# Fitting a Helical Minibinder to a VOC Domain

The starting design is a helical minibinder of 88 residues, and modelling finds no settled way for it to sit on its target, a VOC domain-containing protein from Candidatus Lokiarchaeota archaeon. All structures and binding effects here are computed estimates that experiments would have to confirm.

Target sequence: MSKKPLEIDLSDLKVAQLGIVVKNAEEQAKIMESIYGMPKFAIMIDKGTVTYRGKESNITLKIAMSRFNNMQIELIELVEGECIYKEFLDSGKEGLQHLSYFVEDLDTYIEAFKKAGFEVIHYGQIGKQRFAYFDTKETFGILLEFQETVKRRKKK

Starting binder: MNSQFIQIRIYLWILFIDSEYAEKIFDQYAKVAQLMRASDLNKEQRKEVIEGLSELQKLVEEAANDDIDEDDYEDLMEDIDDLKKELQ

Each candidate mutates the current lead, the best binder so far, and is compared with it. Residues belong to the binder unless marked as the target's.

## The binder's helices

Problem: I6T puts a smaller, polar side chain in helix 1, where Ile6 has no reliably placed partners. What affinity change is expected?

Solution: None to speak of. The binder's placement remains uncertain, and the starting design stays the lead.

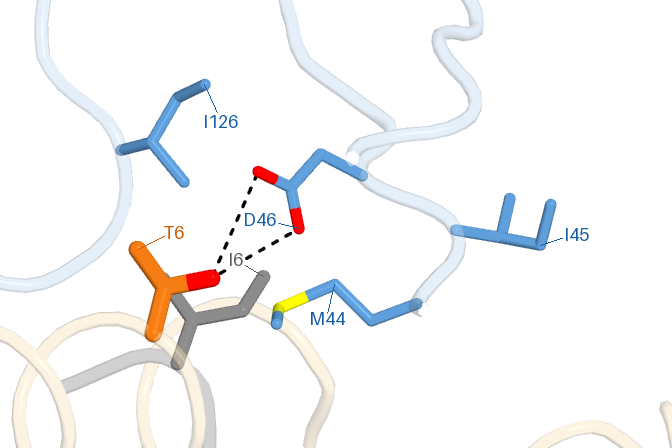
I6T, with the old side chain in gray, the new one in orange, and target Met44, Ile45, Asp46 and Ile126 in blue. Dashes in these pictures mark polar contacts in a single prediction; some don't hold up in repeat predictions, and the text doesn't count them.

Problem: A33M+D75S enlarges Ala33 in helix 2 and removes the charge of Asp75 in helix 4. Neither has defined contacts. Verdict?

Solution: Predicted to be detrimental. With no dependable docking before or after, contacts cannot explain why.

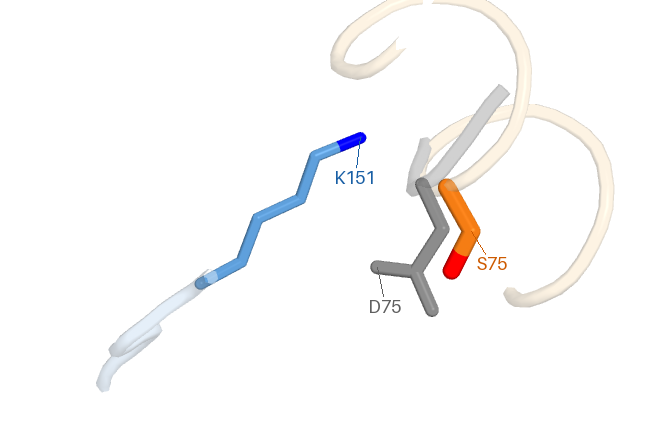
D75S near target Lys151, with the old binder overlaid on the new placement.

Problem: E23R+D72E reverses the charge of Glu23 in helix 2 and lengthens Asp72 in helix 4, both without established partners. How does it rate for predicted binding?

Solution: Harmful, most likely. The binder still fails to settle, leaving the cause unclear.

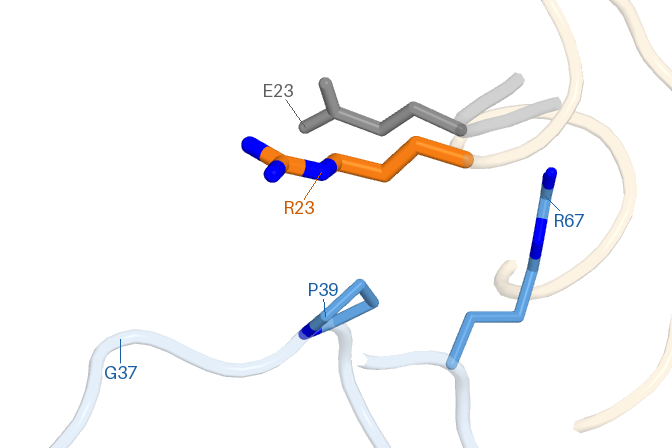
E23R with target Gly37, Pro39 and Arg67.

Problem: I14E+Y29H makes Ile14 in helix 1 acidic and gives Tyr29 in helix 2 a smaller ring. Their original partners are undefined. Is the prediction better, worse or a tie?

Solution: Better, and both mutations are carried forward. The binder now docks in a defined way: Glu14 rests against target Phe102 and hydrogen-bonds to target Thr149, while His29 meets target Met44. Either mutation, or both, may help seat the helices on the target's strands.

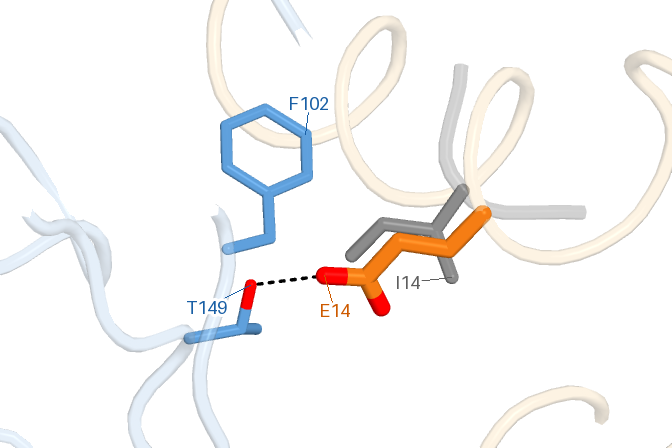
I14E with target Phe102 and Thr149.

## The target's strands around Met44 and Met65

Problem: R9L+W13Q changes helix 1. Arg9 touches target Ala42 and Met65, hydrogen-bonds to the latter's backbone, and lies near the similarly charged target Arg67. Trp13 lies against target Ala16, Gln72 and Phe102. Does this candidate lose affinity?

Solution: Yes, a loss is predicted. The docking becomes uncertain again. Giving up those contacts may be responsible, but the mutations' effects cannot be separated.

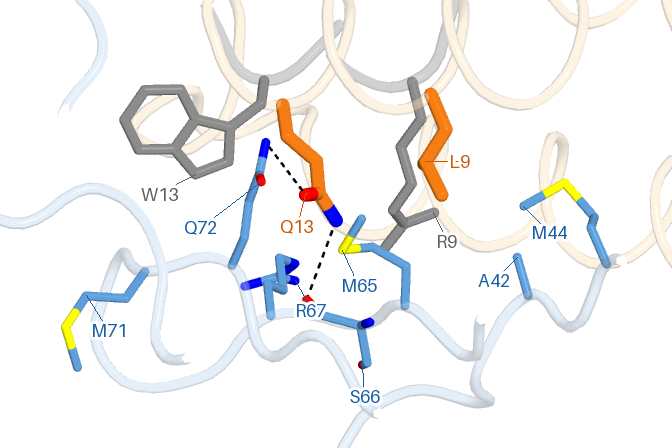
R9L+W13Q with target residues including Ala42, Met65, Arg67 and Gln72.

Problem: F5E+I6V alters neighbours in helix 1. Phe5 and Ile6 both lean on target Met44, and Ile6 also reaches target Asp46. What affinity change is expected?

Solution: A decrease. Glu5 only grazes target Ile45, and Val6 meets target Gln129. Arg9 gains contact with target Met44 and a salt bridge to target Asp46, but Asn2 and Arg9 lose their hydrogen bonds to the target's backbone. Stripping hydrophobic cover from the methionine probably contributes.

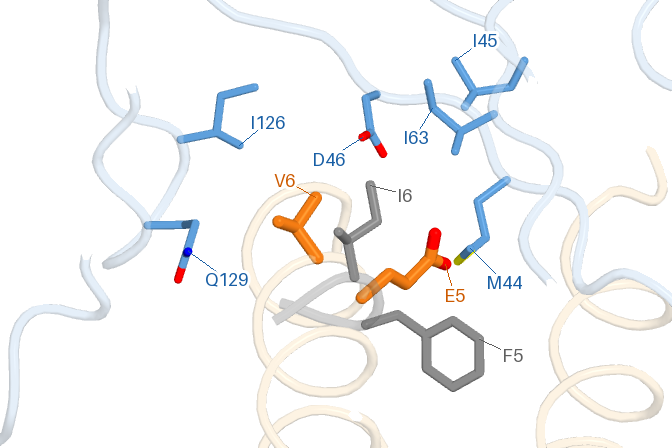
F5E+I6V with target residues including Met44, Ile45, Asp46 and Gln129.

Problem: A30M lengthens Ala30, which sits in helix 2 against target Ala42. Verdict?

Solution: Strongly detrimental in the prediction, with no reliable placement left. Facing alanines let a helix approach a strand closely, so methionine probably has no room.

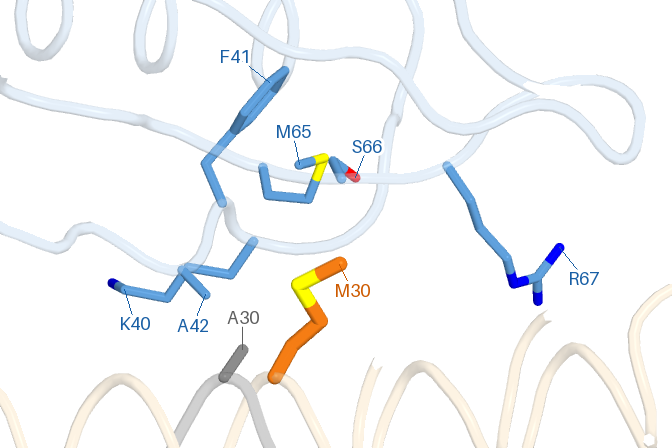
A30M with target residues including Lys40, Phe41, Ala42 and Arg67.

Problem: F5D+D82N makes Phe5, which covers target Met44, acidic, and neutralizes Asp82 in helix 4, which forms a salt bridge with target Arg152. How does it rate for predicted binding?

Solution: Harmful, most likely. The binder loses its defined seat. Both candidates with an acid at position 5 fare worse, suggesting a hydrophobic preference, though each carries another mutation and the lost charge may matter here.

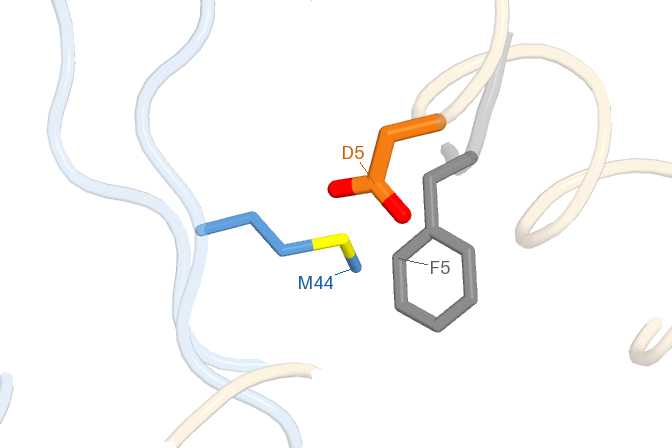
F5D beside target Met44.

## Along helix 1

Problem: W13D puts a small acid in place of Trp13, whose rings touch target Ala16, Gln72 and Phe102. Is the prediction better, worse or a tie?

Solution: Better, and W13D joins the current lead. Asp13 hydrogen-bonds to target Gln72. Gln7 now touches target Thr149 and Ile17 touches target Asn70, although Glu14 loses its hydrogen bond to that threonine. A short acid seems to suit this partly polar spot better than a bulky ring. Glutamine appears here only alongside R9L, so it does not show whether polarity alone would do.

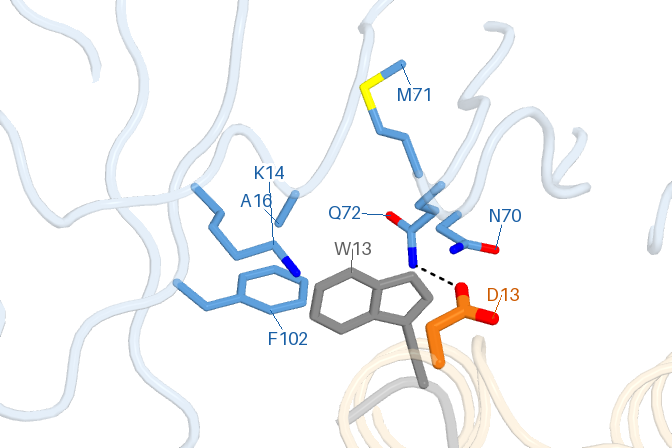
W13D with target residues including Ala16, Asn70, Gln72 and Phe102.

Problem: E14D shortens Glu14, which in the current lead forms a salt bridge with target Lys151. Does this candidate lose affinity?

Solution: No, predicted affinity is about preserved, and the lead keeps Glu14. Asp14 finds no lasting partner, and Gln7 and Asp71 lose touch with target Thr149 and Arg153, respectively. The bridge may be worth little, or its loss may be offset as Arg37 parts from the positive target Lys62.

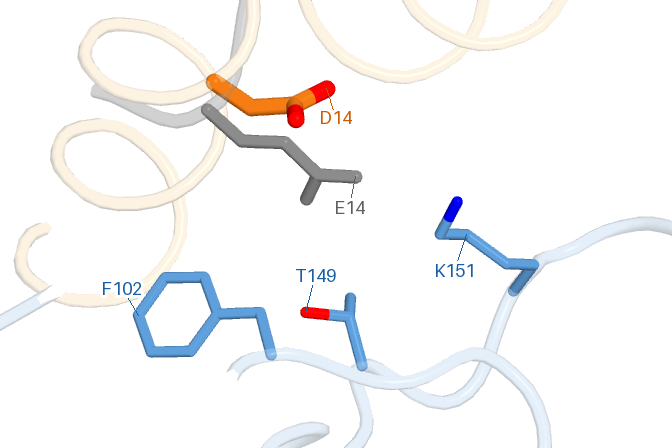
E14D with target Phe102, Thr149 and Lys151.

Problem: S3K+I17Q changes Ser3, which touches target Ile126, and Ile17, in the loop after helix 1, which lies against target Arg67, Asn70 and Met71. What affinity change is expected?

Solution: Hardly any, so neither mutation is kept. Lys3 retains the isoleucine contact and adds a salt bridge to target Asp46, while Gln17 hydrogen-bonds to target Arg67. Losses elsewhere, including a bridge from Asp72 to target Lys155, may cancel these gains.

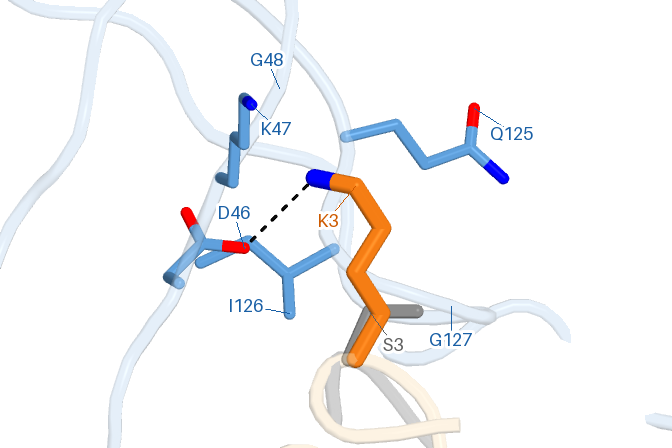
S3K with target residues including Asp46, Lys47 and Ile126.

Problem: R9E reverses the charge of Arg9, which now rests on target Met65. Verdict?

Solution: Predicted to be severely detrimental. No dependable docking survives. Although target Arg67 is nearby, a carboxylate beside methionine probably pays heavily for shedding water and offers less nonpolar surface than arginine's long stem.

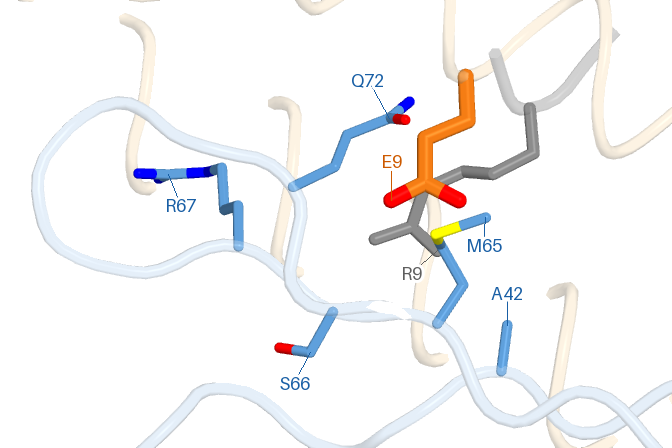
R9E with target Ala42, Met65, Ser66, Arg67 and Gln72.

Problem: N2Q+R9F lengthens Asn2, which touches target Ile45 and hydrogen-bonds to its backbone, and puts a ring where Arg9 meets target Met65. How does it rate for predicted binding?

Solution: Beneficial, most likely, and both mutations are kept. Gln2 preserves the hydrogen bond and also reaches target Met44. Phe9 spreads over target Met65, Ser66, Arg67 and Gln72, and the backbone of Ile17 now bonds to that arginine. A broad, uncharged ring may cover this patch while avoiding repulsion. The setback with R9L+W13Q cautions against assuming any hydrophobic residue will serve, though neither candidate isolates position 9.

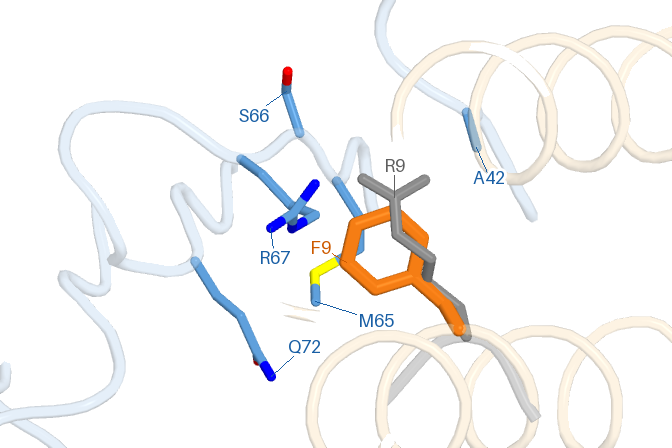
R9F with target Ala42, Met65, Ser66, Arg67 and Gln72.

## The rim and centre of the interface

Problem: R37Q neutralizes Arg37 in helix 2, which forms a salt bridge with target Glu26, touches target Ile43 and lies near target Lys62. Is the prediction better, worse or a tie?

Solution: A tie, so Arg37 stays. Gln37 hydrogen-bonds to the backbone of target Ile43. An attraction and a repulsion disappear together, which with the new bond plausibly makes an even trade.

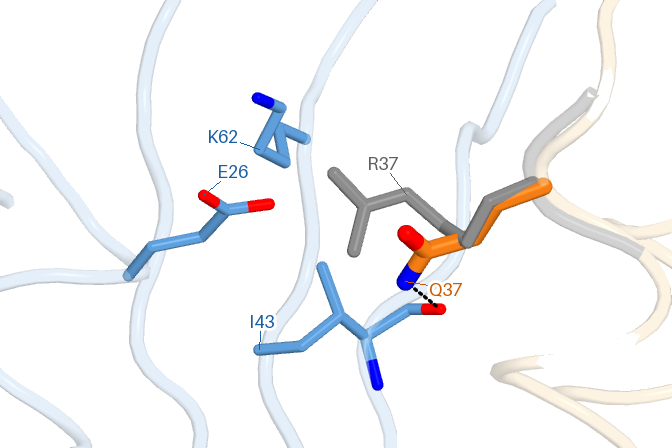
R37Q with target Glu26, Ile43 and Lys62.

Problem: I10F+I17A enlarges Ile10 in helix 1, which touches target Phe102 and Gln129. It also trims Ile17, whose side chain meets target Asn70 and whose backbone bonds to target Arg67. Does this candidate lose affinity?

Solution: No, it is predicted to gain affinity and becomes the lead. Phe10 keeps the old partners and extends to target Met65 and Gln72. Ala17 retains the backbone bond, and Asp18 gains a hydrogen bond to target Asn70. The ring probably fills the centre more completely, though the smaller loop residue may also help.

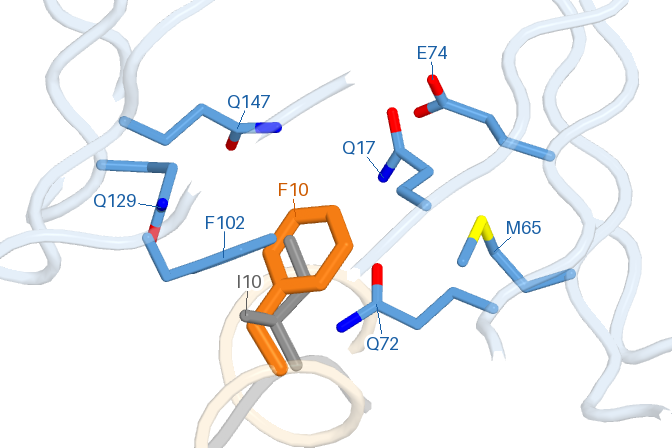
I10F with target residues including Met65, Gln72, Phe102 and Gln129.

## What this target wants

The best design overall carries N2Q+R9F+I10F+W13D+I14E+I17A+Y29H. It is predicted to bind far better than the start, with a confidently modelled interface.

Final binder: MQSQFIQIFFYLDELFADSEYAEKIFDQHAKVAQLMRASDLNKEQRKEVIEGLSELQKLVEEAANDDIDEDDYEDLMEDIDDLKKELQ

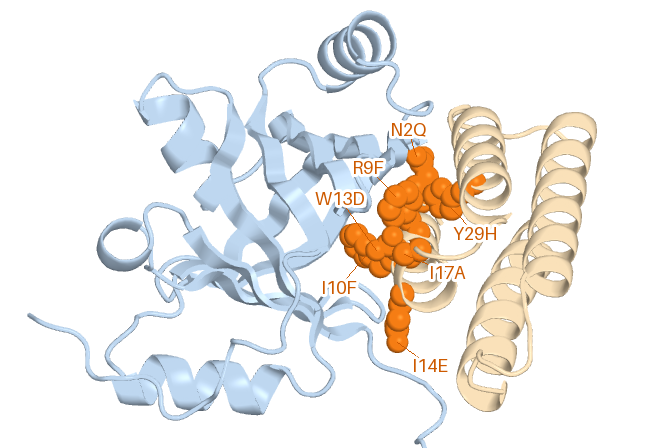
The final complex, with the target in pale blue, the binder in pale orange and side chains that differ from the start as orange spheres.

The predictions favor a helix 1 that lays hydrophobic side chains across the target's strands: Phe5 and Ile6 on target Met44, and aromatic rings at positions 9 and 10 over target Met65 and Gln72. Both rings arrive with other mutations, so their individual worth is inferred. The evidence is more direct for a short acid at position 13, which in the final model pairs with target Arg67 and Gln72, and for a small residue at position 30, opposite target Ala42.

Around this core, the favored design hydrogen-bonds to the target's backbone through Gln2 and Ser3 and places His29 against target Met44. Acids face a basic patch: Glu14 and Asp72 pair with target Lys151, and Asp75, Glu78, Asp79 and Asp82 with target Arg152.

The predictions argue most strongly against bulk at position 30 and an acid at position 9, and more tentatively against an acid at position 5. Exchanging polar contacts at the rim brings little predicted gain.